# A nanobody against arachnid profilin

The surface this nanobody covers is formed by the two ends of its target, an arachnid profilin: the N-terminal helix, the C-terminal helix and the short tails beyond them. All structures and outcomes here are computed, so each verdict comes from a prediction and none from an experiment.

Target sequence: MSWQSYVDNQICPNVQCNLAVIANIQDGAVWAKFEKDDRKINPSEMKTIAETITNNPEKFLETGIIIGGEKYICIQADNQLVRGRRGSSALCIVATNTCLLAAATIDGFPPGQLNNVIEKLGDYLRSNNY

Starting nanobody: QWQLVESGGGLVQAGGSLRLSCTASGFTVSKYAMAWYRQTAGNEREWVAFITSFGFIFYAKSVKGRFTISRDNAKNTVYLQMNSLKPEDTAVYYCATGRDIPPDVKIDHWGQGTPVTVSS

Predicted complex (target, then binder):
């Protein structure tokens, strides 16, 4: 199995998303991704997210969250969880000891359902010391 | 002593269905990762389906949408429902258990396997 199996089996079947990514928490290096609707995950975006969530998550409240070439308004942020929105699209980012998990929805998908999927996957990884 | 016993294999025509069963003894299936692997002659065993101790389910791309893994905790049994079978699904199917080591599983115990043949 691979990290792409996590994107393909746990995220994309359960969330109508236009991007999803699993990355290294230390440097933002992308291990697996899904991109749709001309969304492209930029390595510099992922590095910035990894550094910010780890070192200064409250900065997201000032700057917003840039991922897939779009800016999201930050709703809440701490060292383990960042939630954002852009119109009727939602963003959820979860950090574990090893991983950064993120997904953004298409317009109108319920944010609570996105949050549940991404946060449960984070809980699973933490229970296995990831 | 931990044991895994597979059953339900056999000969089936392309487009047909089979249900494999894996009954465990010596441990509780809900507390461990449970997996199905398959092996064709001259090749390594390949992962087919996986259910975590958390209940998350994963499928290999080649079987997604056709195969379904499930668990019956009361019978301490894991199933693989195989639908729309193709000749390339011909293999010995193994039940396995192990520990979650994301993104993978470390397999600690294997069943003896059950052969499945899909004729064209």

Numbering is sequential along each chain and follows no antibody scheme. At the start, the binder's CDR2 and CDR3 each touch both helices, while framework residues Trp47 and Lys64 reach target Met1 and the backbone of target Asp8, respectively. Each design is made from, and compared with, the best design so far.

## Phe58Tyr

What does an added hydroxyl do at this CDR2 position? The design ranks far worse and is set aside. Phe58 lies against target Met1, Ser5, Tyr6, Asn9 and Gln10, whereas the tyrosine variant cannot be placed reliably on the target. The site may leave no room for the hydroxyl, or offer it no partner.

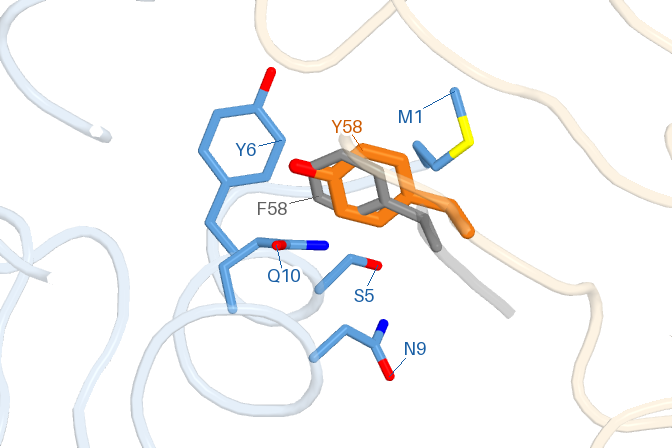
Phe58Tyr beside target Met1, Tyr6 and Gln10, with the old side chain gray, the new one orange and target residues blue. In every panel, a dashed line is a polar contact in that particular model; a bond that most other predictions lack is treated as absent in the text.

## Asp100Glu and Pro103Lys

How does CDR3 fare with a longer acid and a lysine in place of proline? Predicted affinity decreases sharply, so the starting design stays. Asp100 hydrogen-bonds to target Tyr124, and Pro103 nestles against target Ser2, Trp3 and Tyr6; the variant yields no dependable complex. A flexible, charged lysine seems ill-suited to that aromatic patch, though this pair alone cannot assign blame.

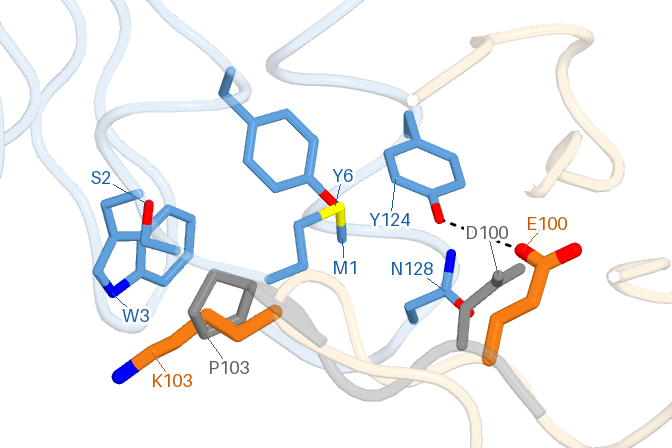
Pro103Lys and Asp100Glu with target Trp3, Tyr6 and Tyr124.

## Ile57Leu and Asp100Glu

What if the longer acid comes with a leucine in CDR2? The predicted effect is positive, and both substitutions are carried forward. Position 57 still bonds to target Gln10 through its backbone, Glu100 keeps the hydrogen bond to target Tyr124, and binder Phe54 gains contact with target Ser127. Neither substitution can be credited alone, but the tolerance of glutamate points to Pro103Lys as the previous design's problem.

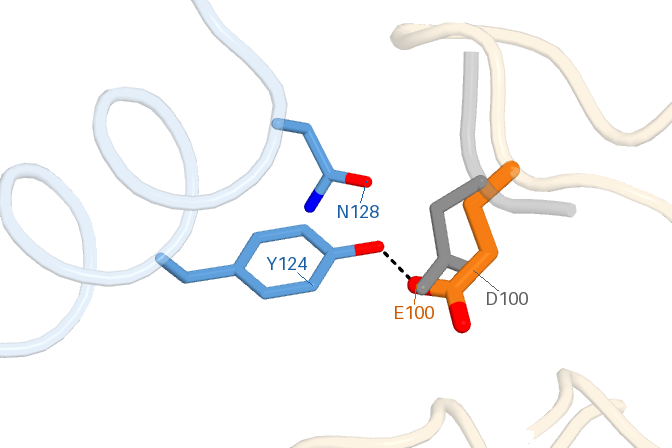
Asp100Glu with target Tyr124 and Asn128.

## Glu100Tyr

What follows when this CDR3 acid becomes aromatic? The design is expected to be a much weaker binder, and Glu100 stays. Glutamate both touches target Tyr124 and hydrogen-bonds to it, while tyrosine leaves the binding mode uncertain. A carboxylate, whether from aspartate or glutamate, probably suits the target's hydroxyl better than a bulky ring does.

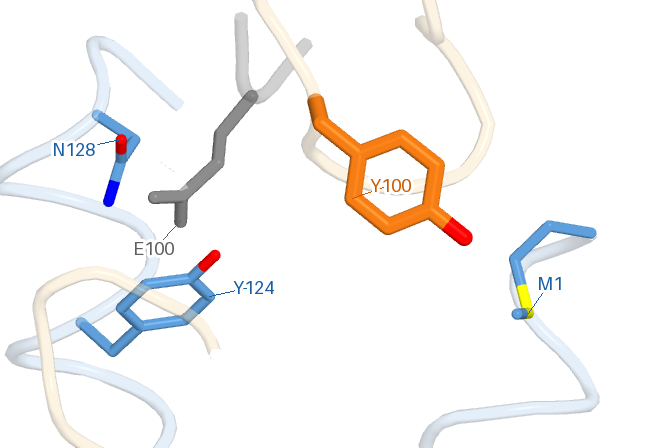
Glu100Tyr with target Met1, Tyr124 and Asn128.

## Thr52Leu, Ser53Thr and Ile101Arg

How do two larger CDR2 residues and a CDR3 arginine perform together? Predicted affinity increases greatly, making this the best design so far. Leu52 rests on target Tyr124 as threonine did, while positions 53 and 101 still only graze target Tyr124 and Tyr130, respectively. Binder Pro102 now reaches Tyr124 too, and binder Asp104 gains a hydrogen bond to the backbone of target Met1. Leucine may give the tyrosine ring a better nonpolar partner, but its contribution is not isolated.

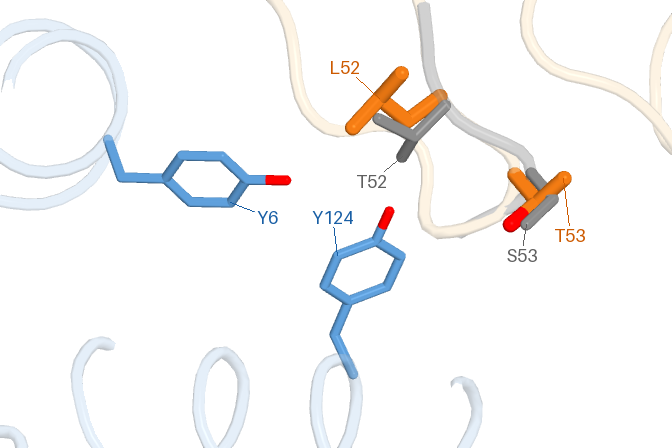
Thr52Leu and Ser53Thr with target Tyr6 and Tyr124.

## Leu52Thr and Phe54Tyr

What happens in CDR2 when threonine returns and a nearby ring gains a hydroxyl? This design ranks worse and is dropped. Thr52 still meets target Tyr124, and Tyr54 covers target Asp123, Tyr124 and Ser127 as phenylalanine does. In CDR3, Glu100 gains a bond to target Asn128 and Pro102 trades target Tyr124 for Trp3, but Asp104 loses its bond to target Met1. The result fits a preference for Leu52, although Tyr54 could also be responsible.

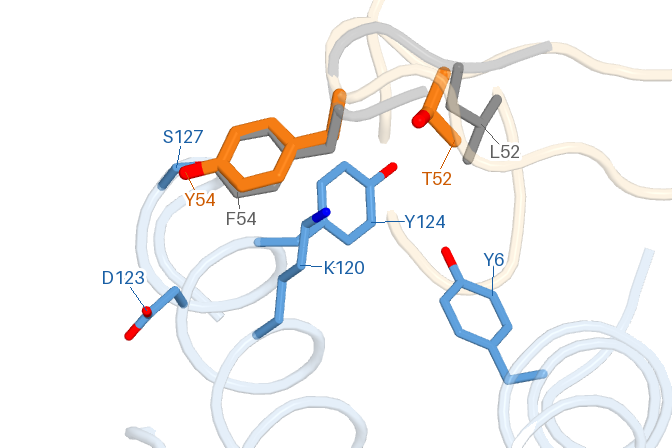
Phe54Tyr and Leu52Thr with target Asp123, Tyr124 and Ser127.

## Pro103Val

How does another small nonpolar residue compare with this CDR3 proline? The predicted effect is strongly negative, so proline remains. Valine keeps target Ser2 and Trp3 but loses Tyr6. The backbone bond of binder Pro102 moves from target Tyr130 to Tyr6, binder Trp47 leaves target Met1, and binder Tyr59 loses its backbone bond to target Asn9. Such scattered changes suggest that proline's rigid ring sets a loop shape on which the wider interface depends.

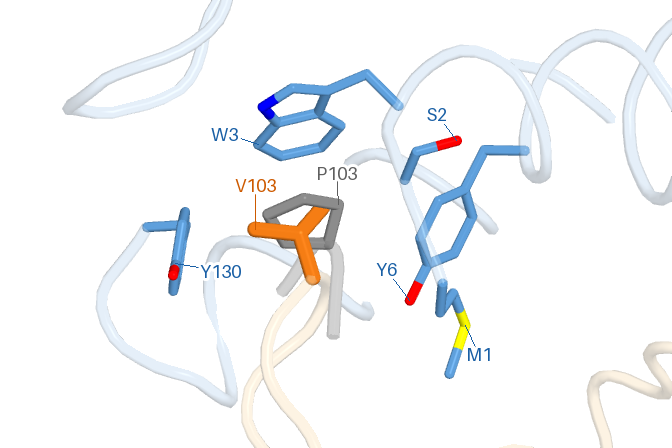
Pro103Val with target Ser2, Trp3 and Tyr6.

## Phe54Ala

What does removing this CDR2 ring do? The design is expected to be a stronger binder, and Ala54 is carried forward. Phenylalanine spans target Asp123, Tyr124 and Ser127, whereas alanine touches only Tyr124. Binder Pro102 also loses contact with target Tyr124 and Asn128. The contacts do not explain the gain; perhaps a large hydrophobic ring sits poorly against the polar aspartate and serine.

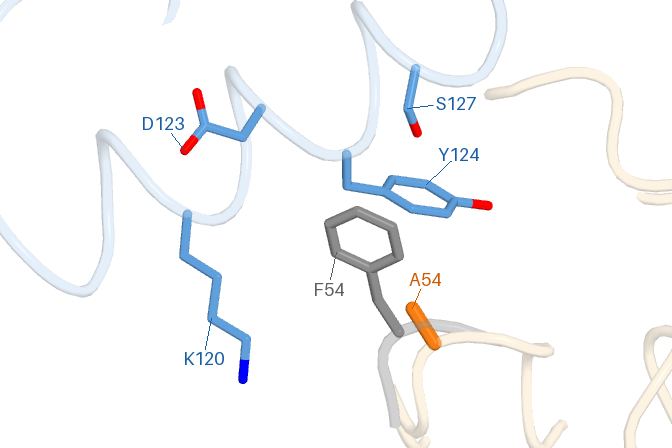
Phe54Ala with target Asp123, Tyr124 and Ser127.

## Phe58Met, Pro103Trp and Asp104Tyr

What comes of a flexible chain in CDR2 and two aromatics in CDR3? The combination ranks far worse and is discarded. No convincing complex replaces the one in which Phe58 and Pro103 hold the target's N-terminal helix and Asp104 bonds to target Met1. Lost ring packing, lost rigidity and added bulk could each contribute.

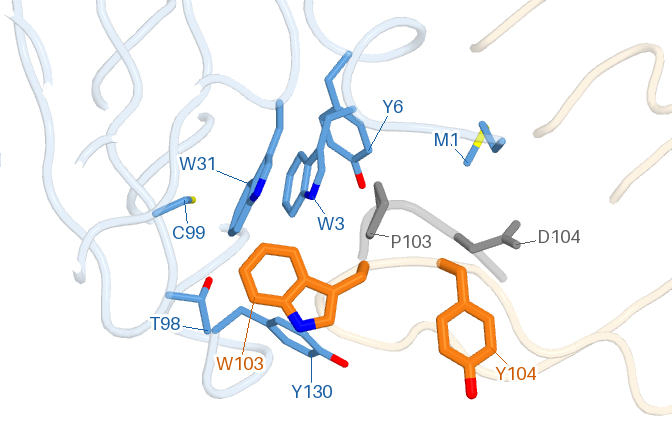
Pro103Trp and Asp104Tyr, laid onto the earlier design's pose, with target Met1, Trp3, Tyr6 and Tyr130.

## Leu52Asp and Phe56Leu

How does CDR2 respond to an acid and a smaller hydrophobic residue? Predicted affinity decreases steeply, and neither is kept. Asp52 stays against target Tyr124 and adds a hydrogen bond to it. Leu56 retains target Gln10 and Tyr124 but misses Lys120 and Leu121, which phenylalanine reaches. The new bond apparently cannot offset the lost packing, the cost of partly burying a charge, or both.

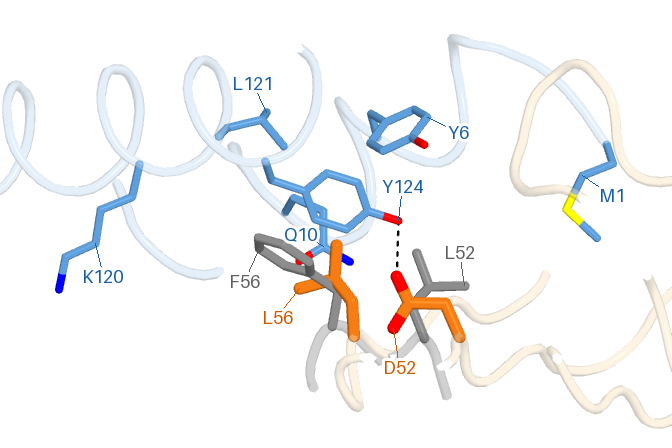
Phe56Leu and Leu52Asp with target Gln10, Lys120, Leu121 and Tyr124.

## Leu52Gly and Phe56Met

What about glycine and methionine at the same positions? A much weaker binder is expected, so Leu52 and Phe56 stay. Gly52 has no lasting contact with the target, and Met56 keeps target Gln10, Leu121 and Tyr124 but loses Lys120. CDR3 gains contacts with target Trp3 and Asn128, while its Asp104 loses the bond to target Met1. Thinner nonpolar cover around Tyr124 is a plausible cause, with either substitution potentially at fault.

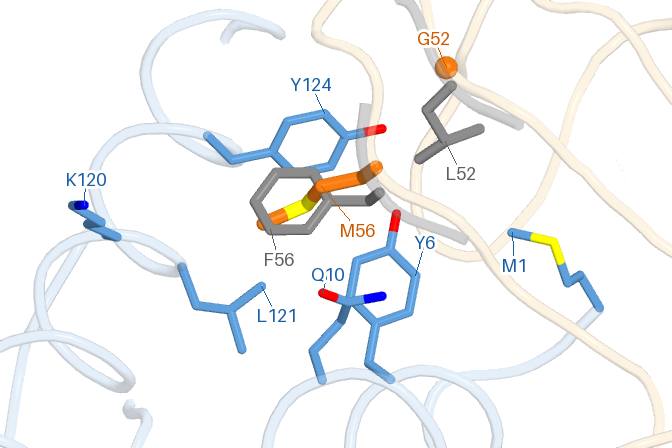
Phe56Met and Leu52Gly with target Gln10, Lys120, Leu121 and Tyr124.

## Phe50Leu, Leu57Lys and Glu100Arg

What results from shrinking one CDR2 residue and adding a positive side chain to both CDR2 and CDR3? The predicted effect is large and negative, and the design is not kept. Beforehand, Phe50 touches target Met1, the Leu57 backbone bonds to target Gln10, and Glu100 bonds to target Tyr124; afterwards, the binder has no reliable placement. Losing the acid may matter, as Glu100Tyr suggests, but the substitutions cannot be separated.

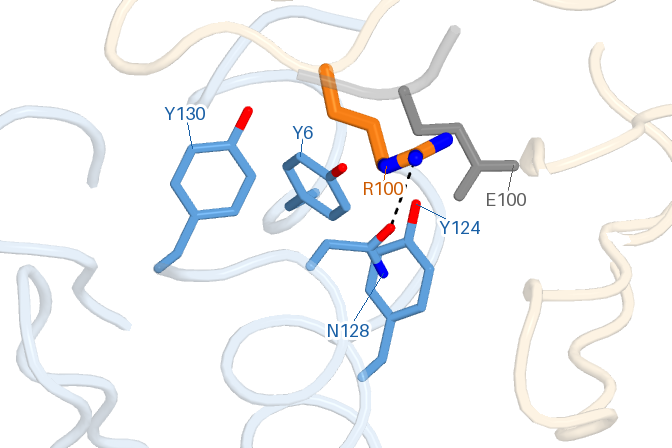
Glu100Arg with target Tyr124, Asn128 and Tyr130.

## Val105Leu

Does one more carbon at this CDR3 position matter? Predicted affinity decreases, and valine stays. Val105 brushes target Met1, whereas leucine makes no consistent contact. Binder Pro102 gains target Trp3, but binder Phe56 loses target Lys120, hinting at an indirect effect on how the nanobody sits.

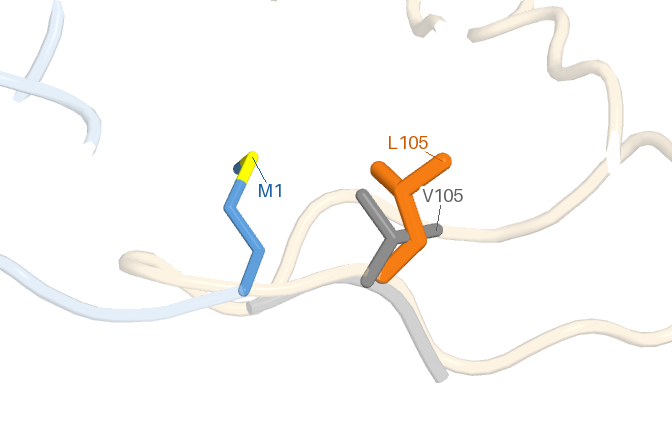
Val105Leu with target Met1.

## Lys31Asn, Arg101Val and Asp108Glu

What is the effect of removing positive charges from CDR1 and CDR3 while lengthening a CDR3 acid? The design ranks about the same, leaving the best design so far in place. Positions 31 and 108 have no stable target contact before or after, and valine skims target Tyr130 just as arginine does. These side chains seem to contribute little.

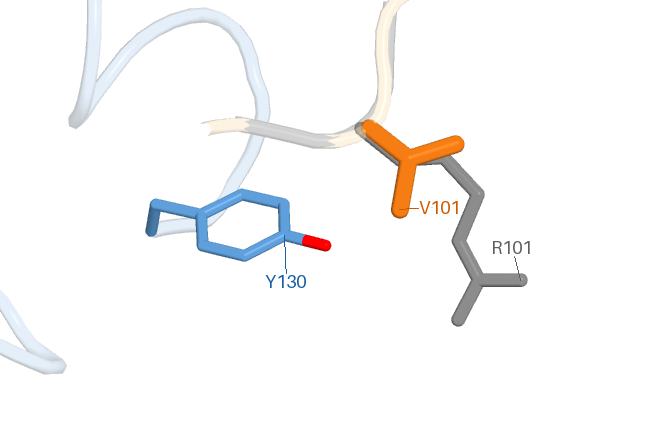
Arg101Val with target Tyr130.

## Leu57Ser, Phe58Gln and Arg101Tyr

How do two polar CDR2 residues and a CDR3 tyrosine fare? They rank far worse and are dropped. The prediction settles on no trustworthy complex. Leu57 bonds to target Gln10 through its backbone and Arg101 hardly reaches target Tyr130, so the likeliest cause is removal of the Phe58 ring from the target's N-terminal helix, though this is not isolated.

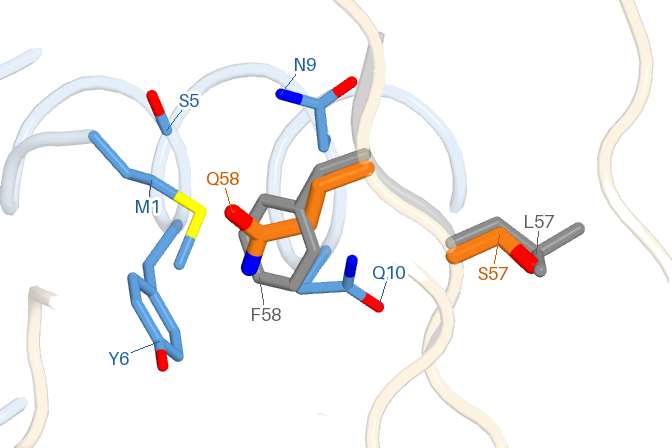
Phe58Gln and Leu57Ser with target Tyr6, Asn9 and Gln10.

## Tyr32Asn, Arg99Lys and Arg101Val

What if Val101 comes with an asparagine in CDR1 and a lysine in CDR3? Predicted affinity is essentially unchanged, and the substitutions are not adopted. Neither the old nor the new residues at 32 and 99 engage the target steadily, and position 101 remains at the fringe of target Tyr130. Binder Pro102 regains target Asn128 without evident benefit.

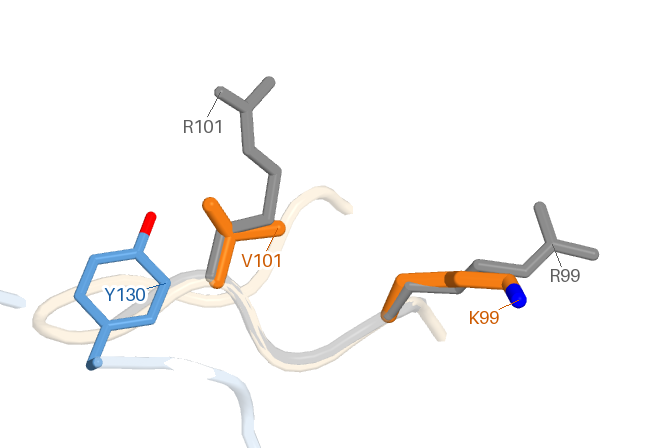
Arg101Val and Arg99Lys with target Tyr130.

## What this target wants from a binder

The best design overall carries Thr52Leu, Ser53Thr, Phe54Ala, Ile57Leu, Asp100Glu and Ile101Arg. It ranks far better than the start, and its interface is predicted with confidence.

Final nanobody: QWQLVESGGGLVQAGGSLRLSCTASGFTVSKYAMAWYRQTAGNEREWVAFILTAGFLFYAKSVKGRFTISRDNAKNTVYLQMNSLKPEDTAVYYCATGRERPPDVKIDHWGQGTPVTVSS

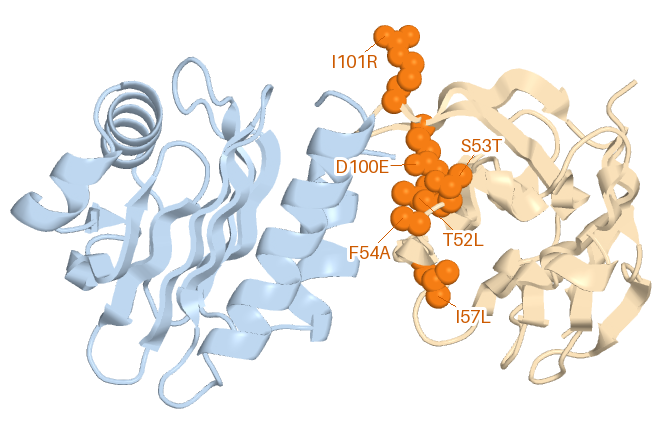
The whole final complex, with the target pale blue, the binder pale orange and side chains that differ from the start as orange spheres.

Against the target's N-terminal helix, the predictions favor phenylalanine at binder position 58 and proline at 103, where even tyrosine and valine, respectively, are very costly. Backbone hydrogen bonds from binder positions 57 and 59 support this side, while binder Trp47, Phe50 and Asp104 gather around target Met1.

Around target Tyr124, they favor an acid at binder position 100 and a small residue at 54. Leucine at 52 and a phenylalanine bridging both helices at 56 also appear preferred, although that evidence comes from combined substitutions.

Binder positions 31, 32, 99, 101 and 108 look more permissive. The predictions argue against replacing the rings at 56, 58 and 103, giving up the acid at 100, or enlarging Val105 to leucine. They also show that an extra contact or hydrogen bond does not by itself make a design rank better.